# Antibody side chains against a bacterial UPF0235 protein

This site asks a binder to cover nonpolar side chains while accommodating the charges beside them. On the target, the bacterial UPF0235 protein A2V45_07930, a helix carrying D56, H57 and F58 runs into a loop at G59–P61. L12, F58, L60 and L80 offer hydrophobic surface, bordered by the basic K10, K27 and R64.

Target sequence: MKGEGEARKKLLTVRVHPGSRKAKVEKLGEGEYRVHVLAPPEKGEANREVVAALADHFGLPPSRLRIVRGERSRIKLVALEPRG

Starting antibody Fv: VH: QVQLQQSDAELVKPGASVKISCKASGYTFTLLSMHWAKQKPEQGLEWIGYIKRLDGETKYNEKFKGKATLTADKSSSTAYMQLNSLTSEDSAVYFCKRSNGEHWGQGTTLTVSS VL: DIQMTQSPASLSVSVGETVTITCRASENILLGPAWYQQKQGKSPQLLVYAADMLADGVPSRFSGSGSGTQYSLKINSLQSEDFGSYYCQHTTDSPRTFGGGTRLEIK

The two are predicted to dock like this:
């Protein structure tokens, strides 16, 4: 039972544009989005805005989205967390 | 508790306009987009569009461009949908809903009759 | 635009049976659809989001599944309160189209 549990994790590649005049979510390709946020780069506020904007865009609770890589990067991986 | 309270049923003449309201309470109005849907009697649901209340940005189903105009008033926590140039094809129940789908308004019945 | 083709359009079943409703997207959708139940004269109510995530308060006899373009809602051991209409909806990108609906009736 080794490689049978293929990851079914839903992952998004997110390119962040901080310090924008307007919040916006743009689709760039399959599973890839550009997110414009008002908050300046770095600090937790931009990350919170990214998660909130994506959750609203997809119609999901924000608690189901988590940045799993690139918390300090303008390119982030965001996972949809399954719950039982 | 989250509530989306829609305005009362409307009976209007062809060619008129109507503005349906959806007042939100129990959450921060600006955090979630408001979506609108149409349901004709004994038919399915059609997605009309949404408005992002933070910056007023809208998206429309192409079918409803020119028919529907979505606006919002942050101070009253109310979203609006105006329907123009009404015909009998516009007779339907119209719903508002939050982006995450957990909460819908009760529906507003529009009857367009000569 | 992504079209959601839902089947069957209607279904007559008895209490206690297991029901599967399908929804096919015209192209791959990233997170999968939401599923709603609508009882006559009422607003739709969320059952499932993102293909397989059960909304709070929804009985465990409901489950969603699927990936890519093929999705299903399953109702195990149907109860009398489960009769009504069911809709899938694409929620990832605009337009947020609904499936045509499935009317679930008592046999």
């Amino acid at each position: 039972m080794k490689g049978e549990g293929e990851a079914r994790k839903k992952l998004l590649t997110v390119r962040v544009h901080p310090g924008s005049r307007k919040a916006k979510v743009e689709k760039l390709g399959e599973g890839e989005y550009r997110v414009h946020v008002l908050a300046p780069p770095e600090k937790g506020e931009a990350n919170r805005e990214v998660v909130a904007a994506l959750a609203d865009h997809f119609g999901l609770p924000p608690s189901r989205l988590r940045i799993v890589r690139g918390e300090r990067s303008r390119i982030k991986l965001v996972a949809l967390e399954p719950r039982g | 508790q989250v509530q989306l309270q829609q305005s009362d049923a409307e009976l209007v003449k062809p060619g008129a306009s109507v503005k349906i309201s959806c007042k939100a309470s129990g959450y921060t109005f600006t955090l979630l987009s408001m979506h609108w849907a149409k349901q004709k009697p004994e038919q399915g649901l059609e997605w009309i569009g949404y408005i992002k209340r933070l910056d007023g940005e809208t998206k429309y189903n192409e079918k409803f461009k020119g028919k529907a105009t979505l606006t919002a008033d942050k101070s009253s926590s109310t979203a609006y949908m105006q329907l123009n140039s009404l015909t009998s094809e516009d007779s339907a129940v119209y719903f508002c809903k939050r982006s995450n789908g957990e909460h819908w308004g009760q529906g507003t019945t529009l009857t367009v009759s000569s | 635009d992504i079209q959601m083709t839902q089947s069957p359009a209607s279904l007559s079943v008895s209490v206690g049976e297991t029901v599967t409703i399908t929804c096919r997207a015209s192209e791959n959708i990233l997170l999968g659809p939401a599923w709603y139940q609508q009882k006559q004269g009422k607003s739709p109510q969320l059952l499932v989001y993102a293909a397989d995530m059960l909304a709070d308060g929804v009985p465990s006899r409901f489950s969603g599944s699927g990936s890519g373009t093929q999705y299903s809602l399953k109702i195990n051991s149907l109860q009398s309160e489960d009769f009504g209409s069911y809709y899938c909806q694409h929620t990832t990108d605009s337009p947020r189209t609904f499936g045509g609906g499935t009317r679930l009736e008592i046999k």

All structures and outcomes here are computed, and none has been checked by experiment. Numbering is sequential along each chain. Binder residues are marked VH or VL, and unmarked residues belong to the target. Each design modifies the current lead, initially the starting Fv.

## The target helix and its flanks

The first design combines VH S33N/D55F with VL T92L. VH S33 hydrogen-bonds to D56, VH D55 grazes K22 and A23, and VL T92 rests on F58 with its backbone bonded to H57. The design ranks worse. VL L92 contacts H57 and F58 without the backbone bond, VH N33 loses the side-chain bond to D56, and VH F55 meets K22 and L38. The pose shifts and VL D93 loses its salt bridge to K27, so added hydrophobic contact may not repay the polar losses.

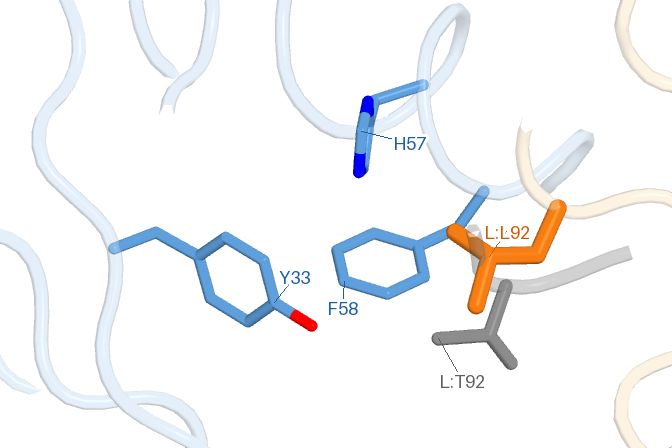
VL T92L beside Y33, H57 and F58, with the old side chain gray, the new one orange and target residues blue. Dashes in these pictures mark polar contacts in a single prediction; some don't hold up in repeat predictions, and the text doesn't count them.

VH L54H with VL L31F/A50D alters VL L31, which lies against K10 and F58, and two marginal contacts: VH L54 near A23 and VL A50 near L60 and L80. The ranking is essentially unchanged. VL F31 extends to L60 and L80 and VL D50 pairs with K10, but lost contacts at G31 and P82 may offset this.

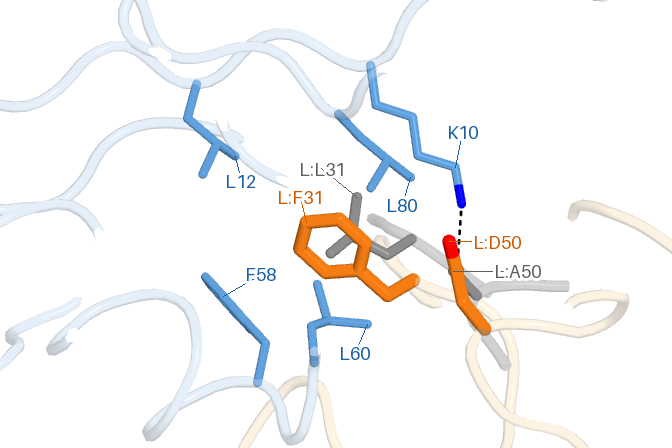
VL L31F/A50D with K10, F58, L60 and L80.

In VH N100V with VL I29L/T92D, VH N100 sits on G59 and L60, VL I29 has no stable contact, and VL T92 touches H57 and F58. Predicted binding stays level. VH V100 covers the same loop residues, while VL D92 keeps the backbone bond but leaves F58, so the interface gains little.

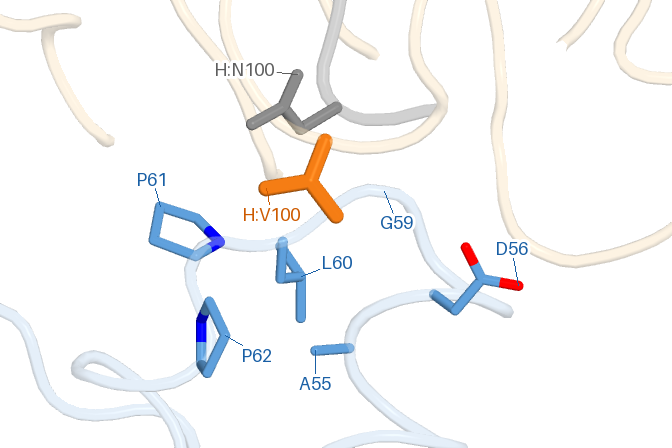
VH N100V beside G59 and L60.

VH L31R/L32V with VL A50E replaces two leucines that skim D56 and the alanine near L60 and L80. By the model, this design is less likely to bind. VL E50 forms a salt bridge with R64, but VL Y49 loses its packing against L60, P61 and R64. The longer acid may disturb that neighbor, although the VH changes could also contribute.

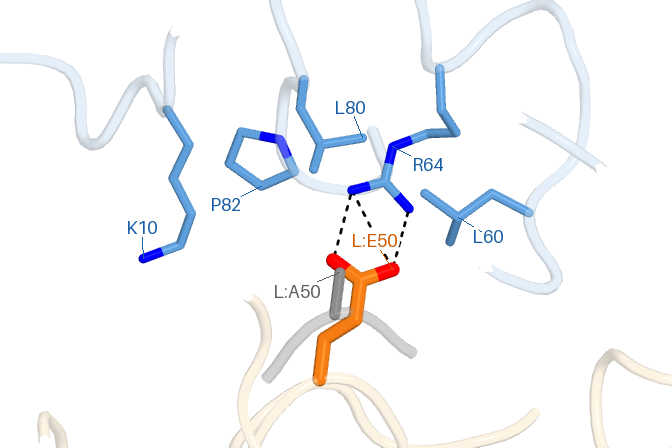
VL A50E near L60, R64 and L80.

## The C-terminal segment and the K27 edge

VH L32Y accompanies VL M53Y. VH L32 only brushes D56, whereas VL M53, in CDR-L2, contacts R64, L80 and P82. The pair ranks better and becomes the current lead. VL Y53 retains those contacts, spreads to E81 and R83, and hydrogen-bonds to the E81 backbone. A broad ring with a polar tip seems suited to this stretch and is the likelier cause, since VH Y32 remains peripheral.

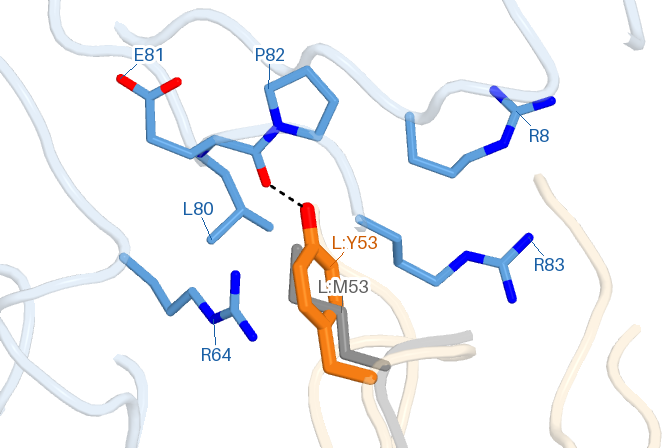
VL M53Y against R64 and L80–R83.

VL T92E/D93S/R96F reworks CDR-L3, where VL T92 and VL R96 hydrogen-bond to H57 and VL D93 binds K27 and Y33. The model finds it about as likely to bind as the current lead. VL E92 takes over the bonds to K27 and Y33, and VL F96 lies against H57. The acid has in effect moved one position, which may explain the tie.

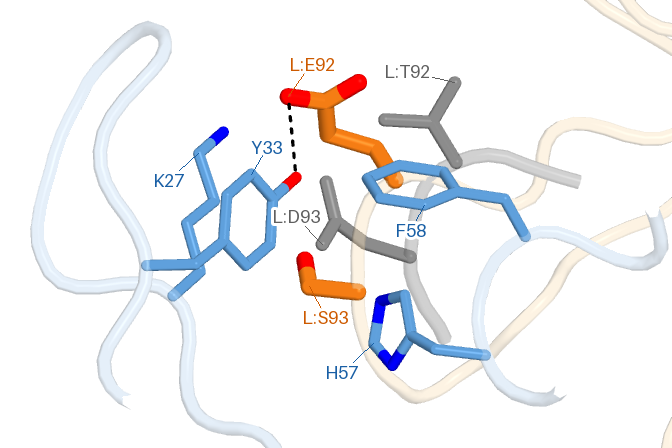
VL T92E/D93S with K27, Y33 and H57.

VH S33G/D55S with VL D52S removes the hydroxyl that binds D56 and two acids, VH D55 near K22 and VL D52 near R83. The ranking holds steady. VH G33 keeps the backbone bond to D56, suggesting that the hydroxyl is dispensable, and both new serines stay at the margin.

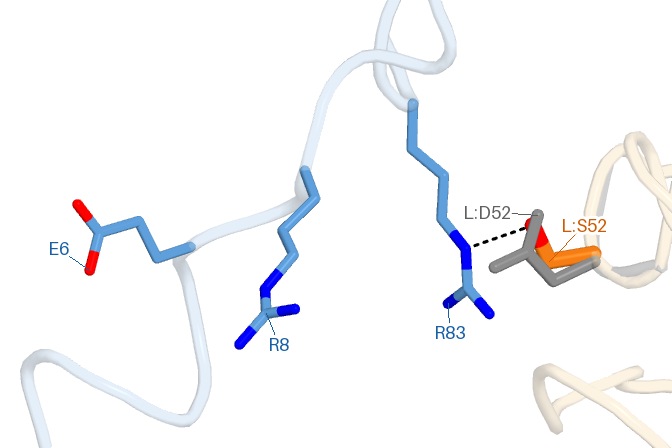
VL D52S near E6, R8 and R83.

VL N28H/L31F/Y49W changes an asparagine close to E30, the leucine on K10 and F58, and a framework tyrosine that contacts P61 and hydrogen-bonds to R64. No clear difference in predicted binding results. VL F31 adds K9, L12, L60 and L80, but VL W49 lacks the bond to R64 and VL Y53 loses packing on R64 and E81. Gains and losses plausibly cancel.

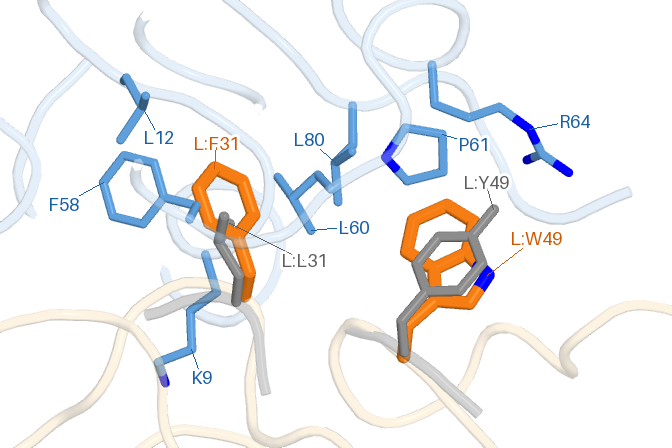
VL L31F/Y49W with L12, F58, L60, R64 and L80.

VH L31V comes with VL Y53V/T91I. VH L31 scarcely reaches D56, VL Y53 spans R64 and L80–R83, and VL T91 hydrogen-bonds to the F58 backbone. Binding is predicted to be weaker. VL V53 reaches only R64, VL I91 loses the hydrogen bond, and VL Y49 releases R64. Valine is probably too short here, though its effect is not isolated.

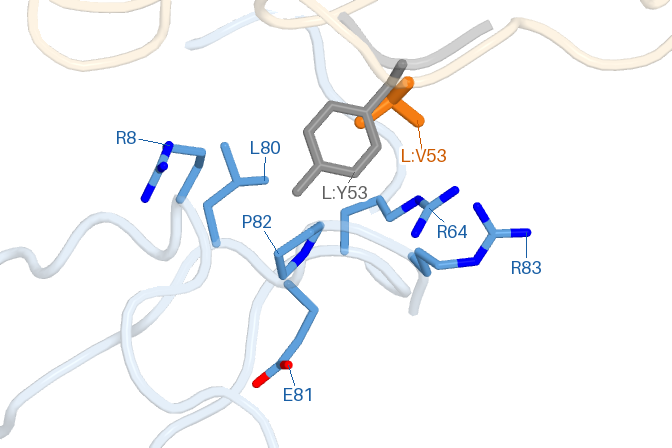
VL Y53V beside R64 and L80–R83.

VH S99T with VL T92E/R96Y changes the CDR-H3 serine bonded to D56 and two VL residues bonded to H57. This design ranks alongside the current lead. Those bonds survive, and VL E92 engages K27 and Y33 while VL D93 loses its salt bridge. Again K27 appears simply to exchange partners.

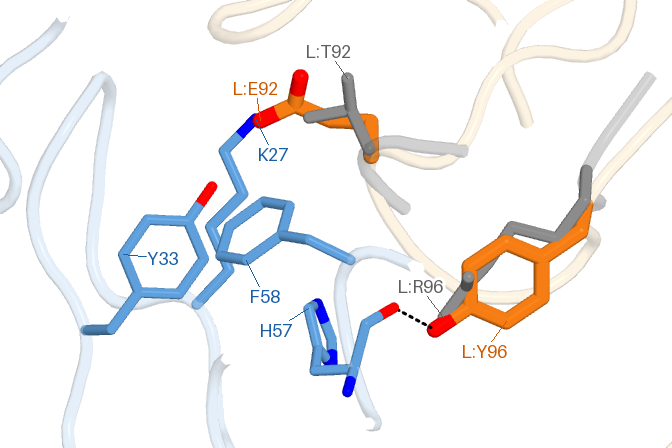
VL T92E/R96Y with K27, Y33 and H57.

## CDR-L1 and the contacts around D56

VH Y32R with VL L30I replaces the tyrosine at the edge of D56 and a leucine contacting L12, G31 and F58. The model registers no real change. VL I30 shifts toward E30 and G31, and VH R32 stays peripheral, which suggests that VH position 32 contributes little.

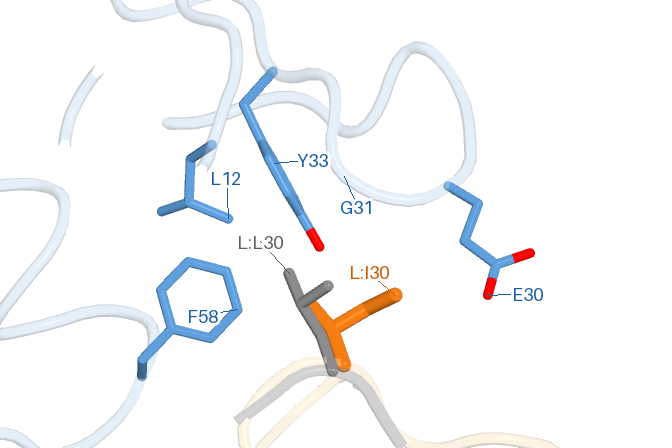
VL L30I among L12, E30, G31 and F58.

In VH S33N/N100H with VL D93E, the original residues contact D56, G59, and K27 plus Y33, respectively. The result is another tie. VH N33 keeps its hydrogen bonds this time, and VH H100 bonds to the G59 backbone and covers L60 and P61. VL E93 loses the bonds to K27 and Y33, perhaps cancelling that gain.

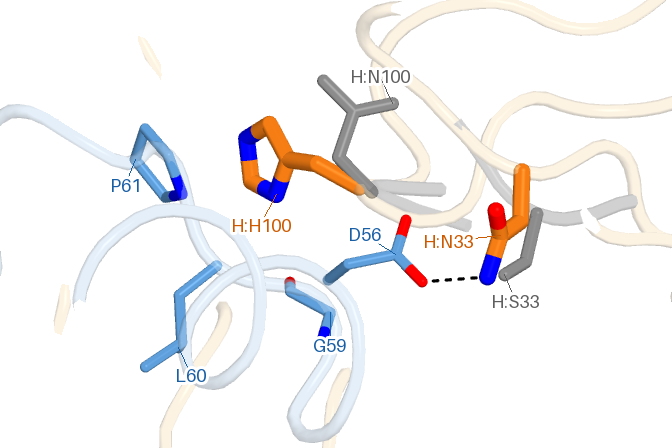
VH S33N/N100H with D56, G59, L60 and P61.

VH S33H with VL L30Q/D93Y changes the serine on D56, the leucine on L12, G31 and F58, and the aspartate on K27 and Y33. The design is much less likely to bind, by the model. VH H33 still binds D56, but VL Q30 leaves L12 and G31 for Y33, VL Y93 hardly reaches K27, and VL Y53 loses its bond to E81. Losing the K27 salt bridge was tolerated with VL D93E, so the polar residue at VL position 30 or the combined disruption may be responsible.

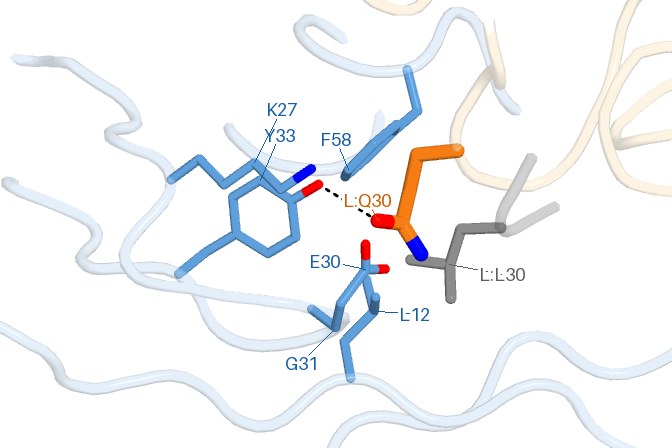
VL L30Q with L12, G31, Y33 and F58.

VH L54I with VL Y53V/T92I alters the leucine on A23, the tyrosine across R64 and L80–R83, and the threonine whose backbone binds H57. The ranking falls sharply. VL V53 touches only R83 and VH I54 leaves A23, while VL I92 keeps the backbone bond and adds F58. Both designs with VL V53 rank worse, consistent with a need for a large side chain there.

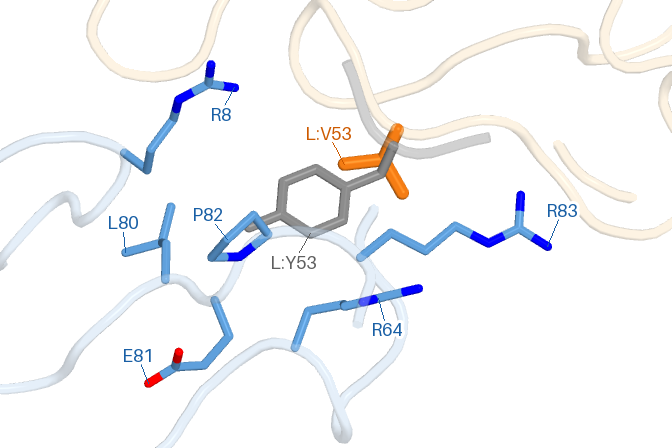
VL Y53V with R64 and L80–R83.

## The nonpolar patch and its rim

VL L31W/S94Y/R96F replaces the leucine on K10 and F58, a serine with no stable contact, and the arginine bonded to the H57 backbone. Predicted to bind more tightly, this design becomes the current lead. VL W31 spans K10, L11, L12, F58, L60, L65 and L80. VL Y94 hydrogen-bonds to H57 and the V25 backbone, and it joins VL F96 in packing against H57. The indole may fill the patch better than phenylalanine does, but the credit is shared with the CDR-L3 rings.

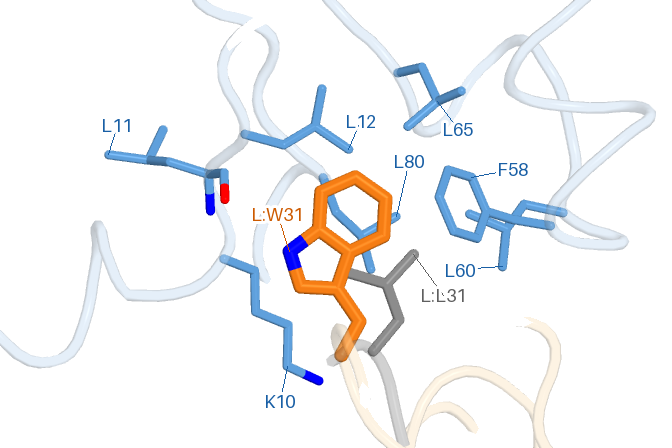
VL L31W against L12, F58, L60, L65 and L80.

VH G101D with VL W31T/A50S changes a glycine near G59, the tryptophan spanning the patch, and an alanine whose backbone now binds K10. Predicted binding is far weaker. VL T31 retains only F58 and L80, VL S50 loses the backbone bond, and VH D101 finds no partner. Uncovering the hydrophobic patch is the most plausible cause.

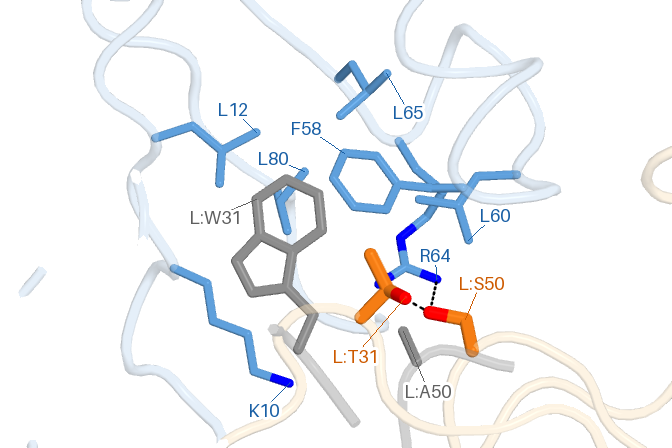
VL W31T/A50S with K10, F58, L60 and L80.

VH N100V is next combined with VL L30I/T92E. In the current lead, VH N100 only grazes G59, VL L30 contacts L12, Y33 and F58, and VL T92 touches K27 and bonds to Y33 through its backbone. The combination ranks better and is carried forward. VH V100 covers G59 and L60, VL I30 meets K10, L12 and G31, and VL E92 adds a salt bridge to K27 and a side-chain bond to Y33. Each change appeared earlier in a tied design. VL D93 lost its salt bridge when VL L31W/S94Y/R96F entered, so the glutamate may now fill a vacancy.

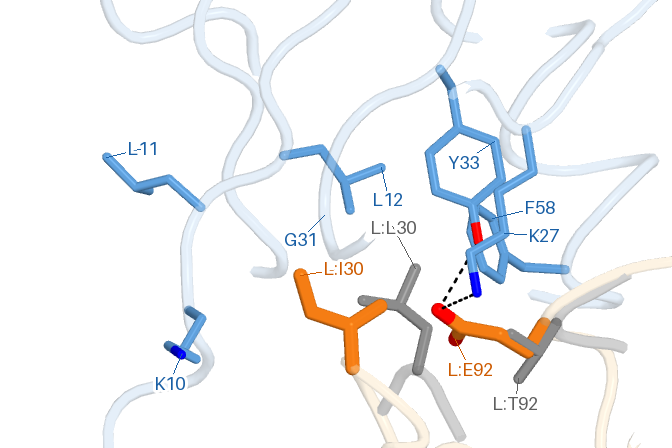
VL L30I/T92E with K10, L12, K27, G31 and Y33.

VH Y32N/D55E with VL Y49N changes the tyrosine near D56, an aspartate now contacting K22 and A23, and the tyrosine on L60, P61 and R64. The rank is about the same, and the current lead stands. VH E55 loses contact, while VL N49 keeps L60 and bonds to the G59 backbone, possibly compensating for the lost bond to R64.

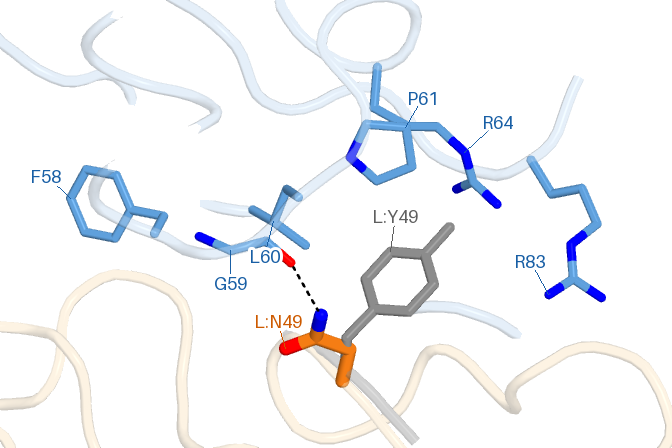
VL Y49N with G59, L60, P61 and R64.

## The complex

The best design carries VH L32Y/N100V and VL L30I/L31W/M53Y/T92E/S94Y/R96F. It ranks far better than the starting Fv, and its interface is predicted with confidence.

Final Fv: VH: QVQLQQSDAELVKPGASVKISCKASGYTFTLYSMHWAKQKPEQGLEWIGYIKRLDGETKYNEKFKGKATLTADKSSSTAYMQLNSLTSEDSAVYFCKRSVGEHWGQGTTLTVSS VL: DIQMTQSPASLSVSVGETVTITCRASENIIWGPAWYQQKQGKSPQLLVYAADYLADGVPSRFSGSGSGTQYSLKINSLQSEDFGSYYCQHTEDYPFTFGGGTRLEIK

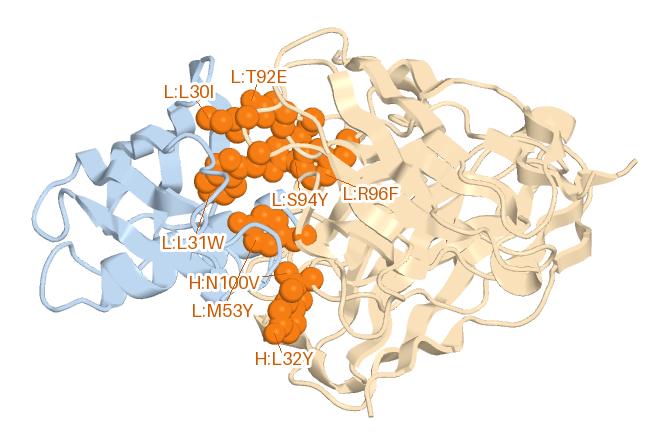
The whole final complex, with the target pale blue, the binder pale orange and side chains that differ from the start as orange spheres.

## What this target wants

The predictions favor large aromatic side chains on VL: tryptophan at position 31 over L12, F58, L60, L65 and L80, and tyrosine at 53 along R64 and L80–R83. They also favor leucine or isoleucine at VL 30, an acid at VL 92 or 93 for K27 and Y33, and VL Y94 with VL F96 around H57. VH S33, VH S99 and VH K52 meet D56 with hydrogen bonds and a salt bridge, while VH V100 covers G59 and L60. VH position 32 and VL position 49 appear tolerant.

The predictions disfavor small side chains at VL 31 or 53. Less certainly, they disfavor glutamine at VL 30, aliphatic residues at VL 91 or 92, and glutamate at VL 50. A new salt bridge seems to offer little when it only replaces another or costs neighboring packing. Because every design combines changes, each single-residue preference remains an inference.